# Mutating a minibinder against a cupin domain protein

The target is a cupin domain protein from Pseudomonadota, and the starting design is a 76-residue minibinder. All structures and binding effects described here are computed, not measured.

Target sequence: MEKIIIENLKKHAINADGSARAGFIHTAHCTIAFWNLEKGAVIPCHWHVHEACPIIIKGRLKLRVGDVTHVLGDGQCAVIASNVEHEALALEACEILEIYSPVREDYQQLDFRKVAWDVVAET

Starting binder: PKRFRLTPPGWVVLETIDRDPARGIVRVSAIVTHTTRSGIPTRWRLELIKPAAEADRVEADPARYADELVAMTGLN

Computed backbone of the complex, before any changes:
């Protein structure tokens, strides 16, 4: 078992303008994300099979899960069930610990392969 | 709705193109799906808002706007 120093984790820009960045630890069953969001950072509406539990370490995060919206502050958390739409807005700069189960394979592949665009119109 | 296949792994569906002349804009609603190699999808519900002057371009060259929608997910 090796010690992991969270501050040394490689940080990845997750959204388009780089205002949401995270480092990751992937275990056999979970992904643990250590987020830094700038004030005004937007996580667009999305959903995935992974259950998620964001825990606000510092800041204020406006989080919509399905039809319910809360503002989460220091020490507050939410559980986002599998395949439920969610979106977020950082009302302040945020530090967020987020746990996903199962492992977020898409986050494991961040520096593995770029998506190629081949536009084929289908109707 | 118009669909665009991403190679690989996923697709963009432009669900609606909604002109709102009162606000001087056009809204493009879309679903982007990205699938991992193991077949696990992540989906985004996205909205592009453009000046109304671009509405004809959105309809004529939707592929350009599909690229922009994918960029919003941070997949690039």
């Amino acid at each position: 078992m090796e010690k992991i120093i969270i501050e040394n984790l490689k940080k990845h820009a997750i959204n388009a303008d780089g205002s949401a960045r995270a480092g990751f630890i992937h275990t056999a069953h979970c992904t643990i994300a250590f987020w830094n969001l700038e004030k005004g950072a937007v996580i667009p509406c999305h959903w995935h099979v992974h259950e998620a539990c964001p825990i606000i370490i510092k800041g204020r995060l406006k989080l919509r899960v399905g039809d319910v919206t809360h503002v989460l502050g220091d020490g507050q958390c939410a559980v986002i069930a599998s395949n439920v739409e969610h979106e977020a807005l950082a009302l302040e700069a945020c530090e967020i610990l987020e746990i996903y189960s199962p492992v977020r394979e898409d986050y494991q592949q961040l520096d593995f392969r770029k998506v190629a665009w081949d536009v084929v119109a289908e109707t | 709705p118009k669909r665009f296949r991403l190679t690989p792994p996923g697709w963009v569906v432009l669900e609606t193109i909604d002109r709102d002349p009162a606000r001087g804009i056009v809204r493009v609603s879309a679903i982007v799906t990205h699938t991992t190699r193991s077949g696990i999808p992540t989906r985004w519900r996205l909205e592009l808002i453009k000046p109304a002057a671009e509405a004809d371009r959105v309809e004529a060259d939707p592929a350009r706007y599909a690229d922009e929608l994918v960029a919003m997910t941070g997949l690039n």

The binder pairs its backbone with two stretches of the target. Its first strand runs along target Val120 to Glu122, while binder Leu6 and Val70 rest against target Trp117. Its fourth strand hydrogen-bonds to target Cys45 and Trp47. Nearby, binder Thr36 and Ser38 hydrogen-bond to target Glu105, and binder Thr42 to target Asp106.

Each design is made from the running best and compared with it.

## Leucine 6 to alanine, glycine 74 to serine

This pair is predicted to be very harmful, and the binder can no longer be placed reliably. Alanine probably gives up Leu6's hydrophobic contact with target Trp117, though replacing Gly74, which skims target Ile14 to Ala16, could also matter.

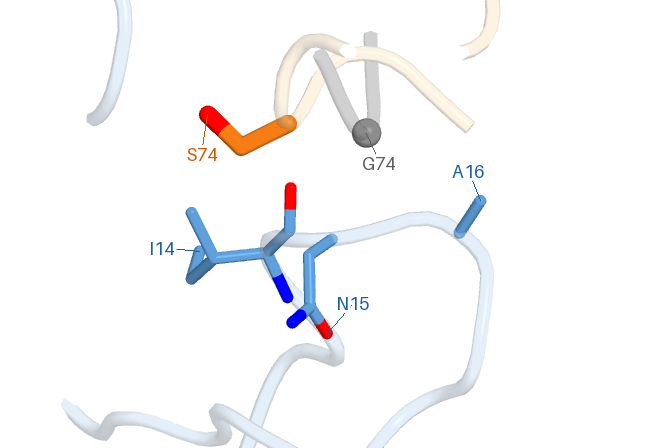
Glycine 74 to serine near target Ile14, Asn15 and Ala16, with the old residue gray, the new orange and the target blue. Dashes in these pictures mark polar contacts in a single prediction; the description keeps to bonds found in a majority of the models.

## Serine 38 to arginine

The mutation is predicted to be harmful. Ser38 hydrogen-bonds to target Glu105, and with arginine the binding arrangement becomes uncertain. Despite arginine's complementary charge, a short hydroxyl side chain seems to fit better.

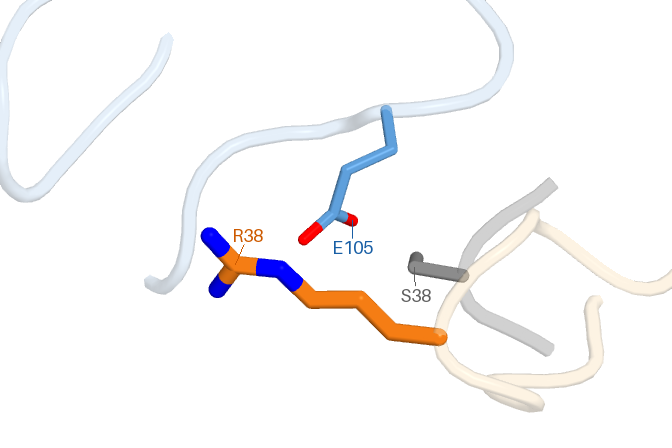
Serine 38 to arginine beside target Glu105.

## Arginine 43 to alanine, glycine 74 to glutamine

Together, these are predicted to be harmful. Ala43 keeps the backbone bond and packing with target Trp47, while Gln74 gains packing against target Asn15 and Ala16 and a hydrogen bond to the latter's backbone. These contacts do not explain the decline.

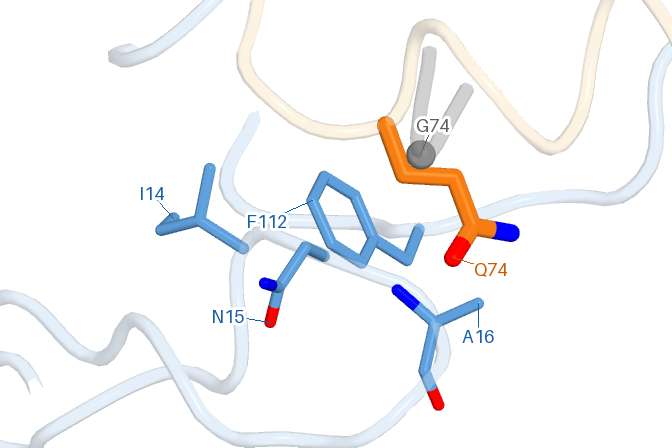
Glycine 74 to glutamine with target Ile14, Asn15, Ala16 and Phe112.

## Threonine 42 to lysine, arginine 43 to leucine, alanine 71 to aspartate

The combination is predicted to be very harmful and yields no dependable complex. Thr42 sits against target His48 and bonds to target Asp106, a geometry lysine may be too long to copy. The other mutations, near target Trp47 and Ala16, may contribute.

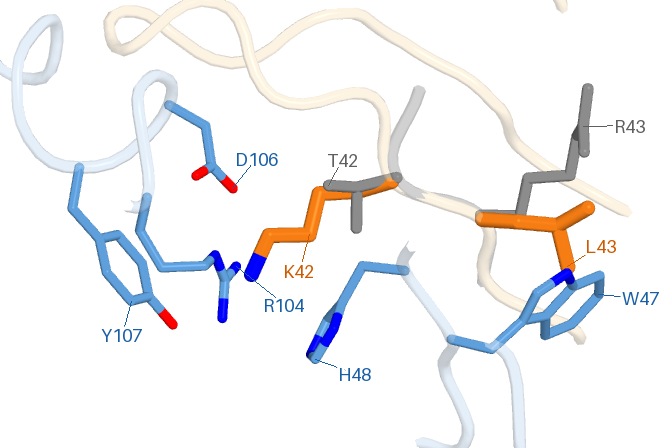
Threonine 42 to lysine and arginine 43 to leucine, overlaid on the earlier pose near target Trp47, His48 and Asp106.

## Arginine 3 to tyrosine, threonine 42 to asparagine

A harmful effect is predicted, with the binder's position unresolved. Arg3 bonds to target Glu122 through its backbone, which tyrosine could also do. Asparagine is polar but lacks threonine's methyl group, so it might fit less well against target His48.

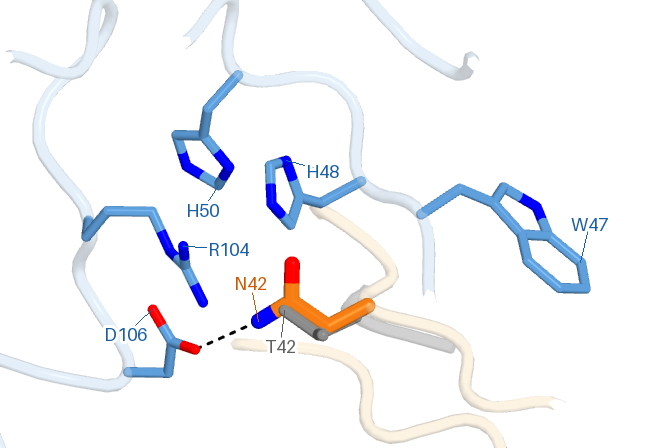
Threonine 42 to asparagine among target Trp47, His48 and Asp106.

## Threonine 7 to asparagine

This mutation is predicted to be harmless, leaving the design about level. Thr7 only grazes target Ala116 to Asp118, whereas Asn7 makes a backbone hydrogen bond with Asp118. That brings no evident advantage, and threonine stays.

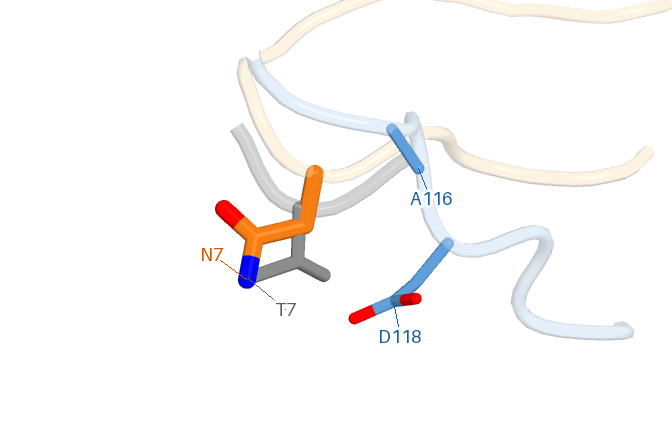
Threonine 7 to asparagine beside target Ala116 and Asp118.

## Arginine 3 to valine, arginine 43 to leucine, aspartate 67 to glutamate

The design is predicted to suffer great harm. The arginines lie along target Glu122 and Trp47, and binder Asp67 is at the edge of target Trp117. Removing positive charge may be costly near this acidic surface, but without a trustworthy model the cause remains open.

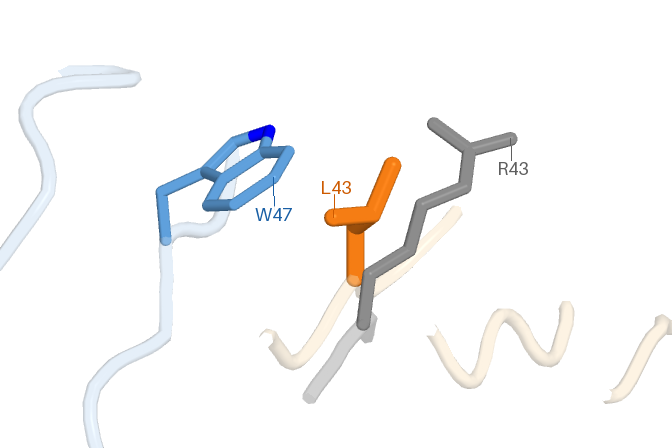
Arginine 43 to leucine next to target Trp47.

## Arginine 3 to lysine, leucine 6 to tyrosine, asparagine 76 to isoleucine

These mutations are predicted to be harmful, and the new contacts are uncertain. Lysine preserves the charge near target Glu122. Leu6 and, more faintly, Asn76 touch target Trp117, so their replacements may disturb the fit around that ring.

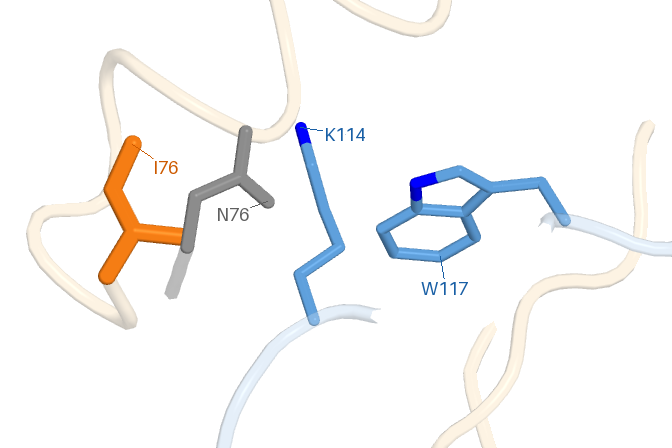
Asparagine 76 to isoleucine near target Lys114 and Trp117.

## Arginine 3 to histidine, leucine 46 to isoleucine

This pairing is predicted to be harmful, so the starting design remains the running best. No reliable complex emerges. Isoleucine branches closer to the backbone and may alter Leu46's fit against target Pro44, while histidine largely removes a positive charge near target Glu122.

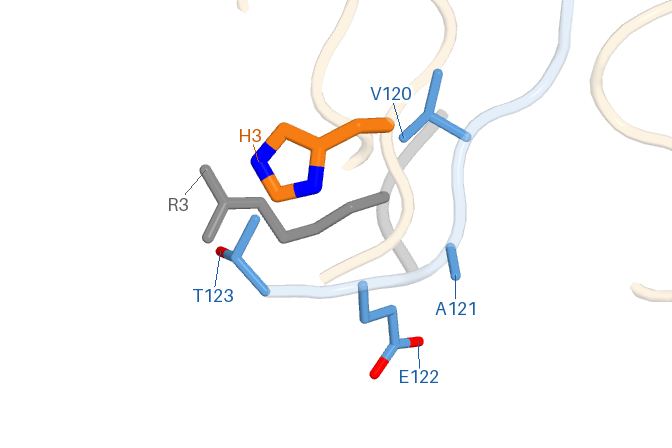
Arginine 3 to histidine alongside target Val120 to Thr123.

## Histidine 34 to arginine

The mutation is predicted to be helpful and is carried forward. His34 has no consistent target contact, while Arg34 just reaches target Arg113 and Val115. Extra length may help, though such light contact, partly with a like charge, explains little.

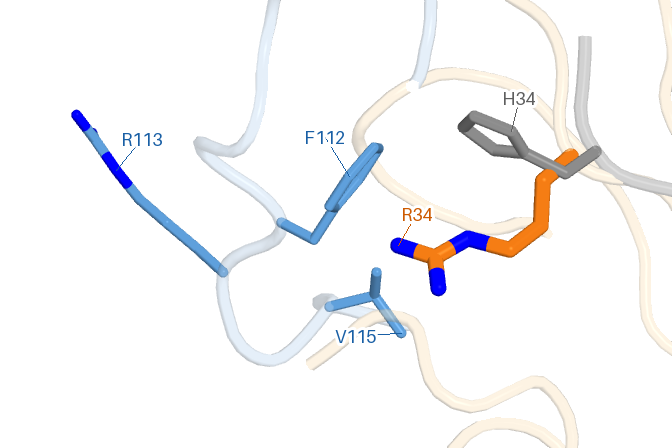
Histidine 34 to arginine near target Phe112, Arg113 and Val115.

## Proline 8 to alanine, alanine 71 to glutamate

Predicted to be helpful as a pair, both join the running best. Pro8 only brushes target Val115, but Ala8 nestles against both Val115 and Trp117. Binder Arg5 and Leu6 gain packing with target Glu122 and Val119, and binder Thr7 gains a backbone bond to target Asp118.

Proline restricts the backbone, so removing it plausibly lets the strand settle. Position 71 stays marginally in touch with target Ala16, though its contribution cannot be separated.

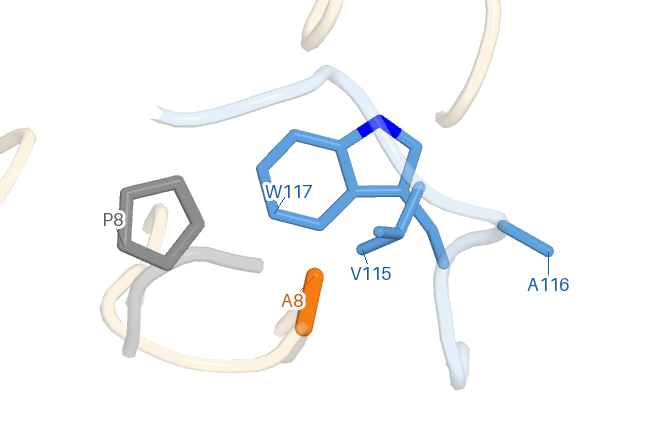
Proline 8 to alanine by target Val115, Ala116 and Trp117, with the old binder overlaid on the new pose.

## Arginine 37 to proline, tryptophan 44 to tyrosine, valine 58 to isoleucine

This set is predicted to be very harmful. Pro37 still touches target Gln109 but loses Arg37's backbone bond to it, consistent with proline's missing amide hydrogen. Binder Thr36 also loses contact with Gln109. Tyr44 keeps the contact with target His46, and position 58 stays off the interface, making the loop change a plausible but unproven cause.

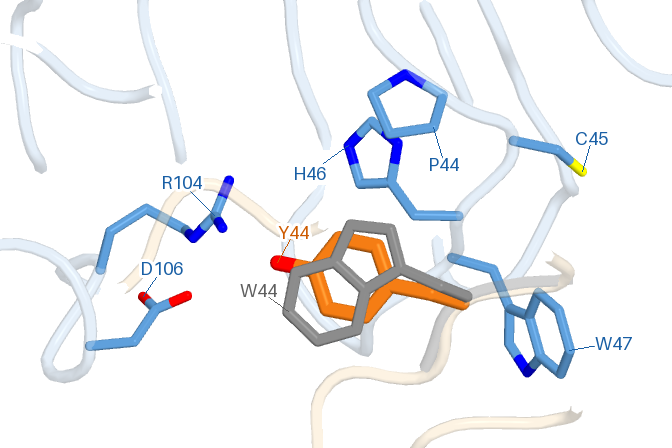
Tryptophan 44 to tyrosine near target Pro44 to Trp47, Arg104 and Asp106.

## Phenylalanine 4 to tryptophan, glutamate 71 to methionine

The prediction is that these are helpful, and both are carried forward. In the preceding design Phe4 contacts target Ala121, whereas Trp4 spreads across target Val119, Val120 and Ala121. The larger ring probably covers more hydrophobic surface. Met71, like glutamate, only skims target Ala16.

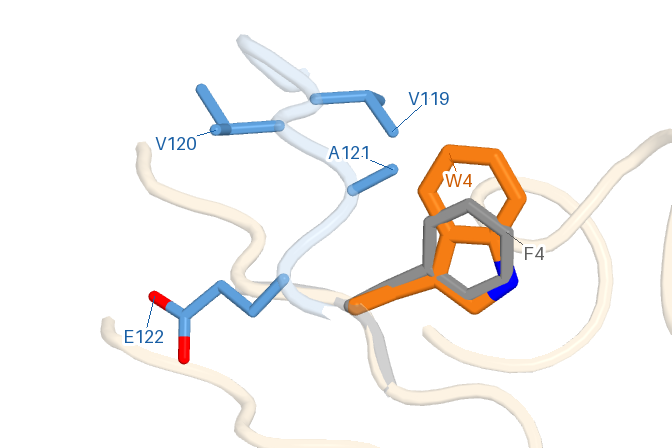
Phenylalanine 4 to tryptophan along target Val119 to Glu122.

## Glycine 10 to tyrosine, leucine 14 to arginine, methionine 71 to glutamate

This trio is predicted to be helpful and becomes the running best. Neither Gly10 nor Leu14 has a steady target partner. Now Arg14 forms a salt bridge with target Glu122, and Tyr10 lightly meets target Gln109. Position 71 still grazes target Ala16. The charge pair is the likeliest benefit, though it is not tested alone.

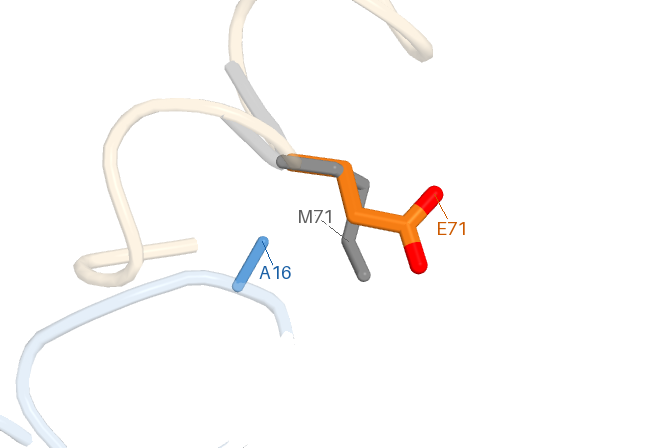
Methionine 71 to glutamate near target Ala16.

## Tryptophan 4 to methionine, tryptophan 11 to phenylalanine, threonine 42 to arginine

These changes are predicted to be severely harmful, leaving the docking in doubt. They shrink the side chains covering target Val119 to Ala121 and Trp117, and put a long one where threonine fits by target His48 and Asp106. Any of them could be responsible.

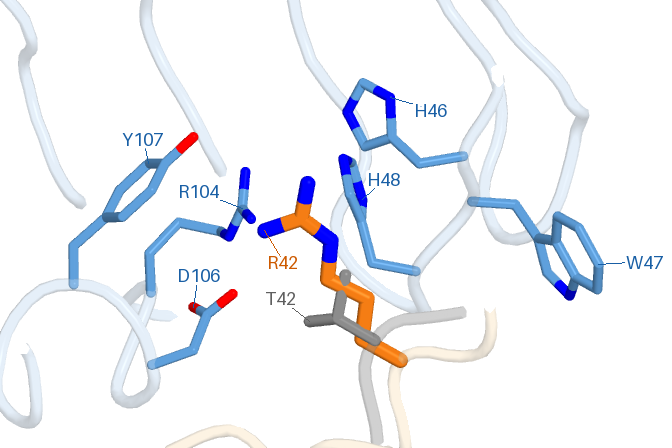
Threonine 42 to arginine, overlaid on the earlier pose near target His48, Arg104 and Asp106.

## Threonine 7 to tyrosine

On its own, this mutation is predicted to be very harmful. The backbone bond to target Asp118 survives, but binder Arg37 loses its packing against target Gln109. Since asparagine is tolerated in an earlier design, bulk may be the problem, although the contacts hardly explain so large a drop.

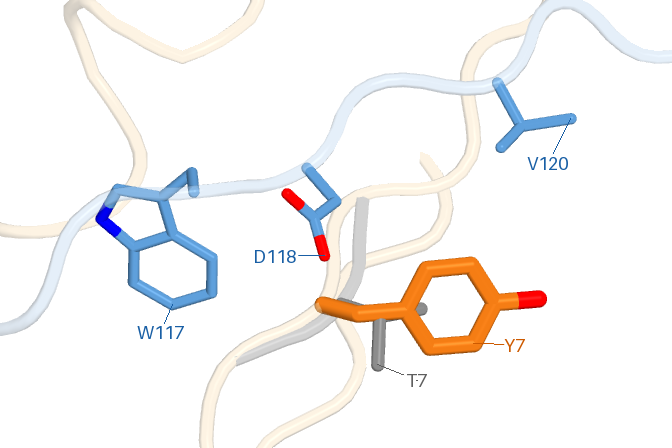
Threonine 7 to tyrosine beside target Trp117, Asp118 and Val120.

## Alanine 8 to glutamate, arginine 45 to serine, valine 70 to arginine

A strongly harmful effect is predicted, with no clear placement of the binder. Ala8 and Val70 both touch target Trp117, where charged replacements would probably be costly to bury. Serine also cannot make Arg45's salt bridge to target Glu85.

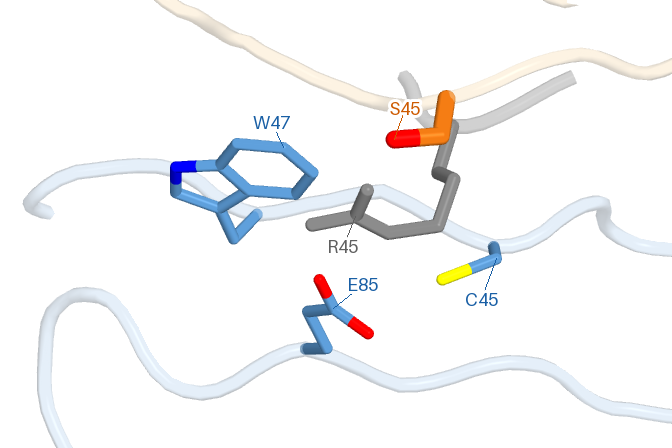
Arginine 45 to serine, overlaid on the earlier pose near target Cys45, Trp47 and Glu85.

## Serine 38 to arginine, threonine 42 to glycine

The two are predicted to be very harmful, and the modelled complex is unreliable. They remove the hydroxyls that bond to target Glu105 and Asp106. Arg38 is unfavorable alone in the starting design, and glycine may add to that by giving up packing against target His48.

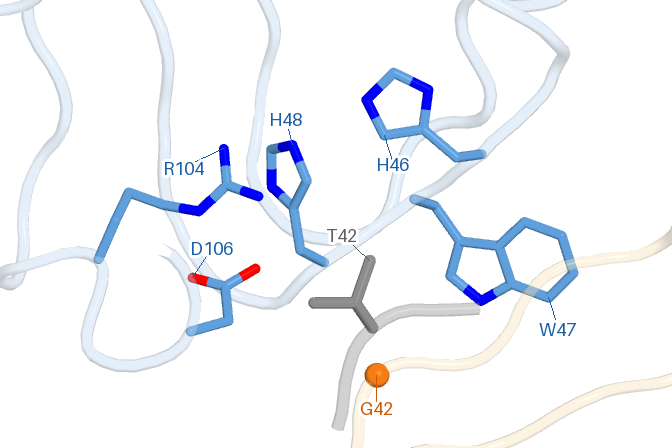
Threonine 42 to glycine, overlaid on the earlier pose near target His48, Arg104 and Asp106.

## The final design

The best design overall is: PKRWRLTAPYWVVRETIDRDPARGIVRVSAIVTRTTRSGIPTRWRLELIKPAAEADRVEADPARYADELVEMTGLN

It differs from the start by Trp4, Ala8, Tyr10, Arg14, Arg34 and Glu71. It is predicted to be a far better binder, with a confidently modelled interface.

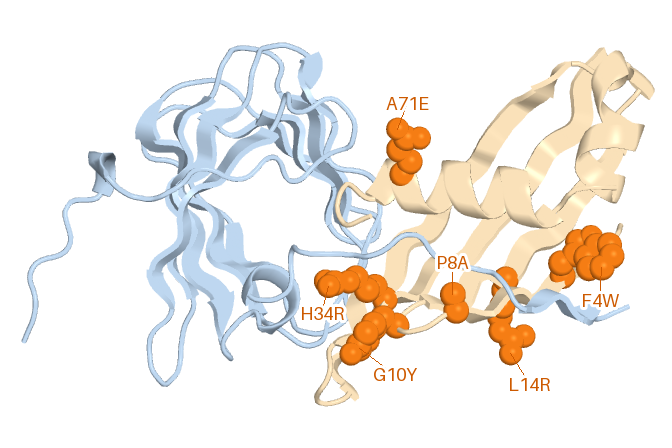
The final complex, with the target pale blue, the binder pale orange and side chains that differ from the start as orange spheres.

## What this target wants

The predictions favor a first strand that pairs with target Asp118, Val120 and Glu122. In the best binder it carries a large aromatic at position 4, a compact polar residue at 7 and alanine rather than proline at 8. Binder Arg14 adds a charge partner for target Glu122. Target Trp117 is surrounded by hydrophobic binder residues Leu6, Ala8, Trp11, Val13, Ala63, Ala66 and Val70, with a hydrogen bond to binder Asp67.

On the fourth strand, the models favor keeping Arg43 against target Trp47, Trp44 against target His46, Arg45 paired with target Glu85 and Leu46 against target Pro44. Target Glu105 and Asp106 appear best served by small hydroxyl side chains at binder positions 36, 38 and 42, while binder Arg34 and Arg37 hold target Gln109.

The predictions argue most directly against arginine at binder position 38 and tyrosine at 7. Every design replacing binder Arg3, Leu6, Thr42 or Arg43 also fares worse, as do those with proline at 37 or charges at 8 and 70. Those mutations always come with others, so their individual costs remain uncertain.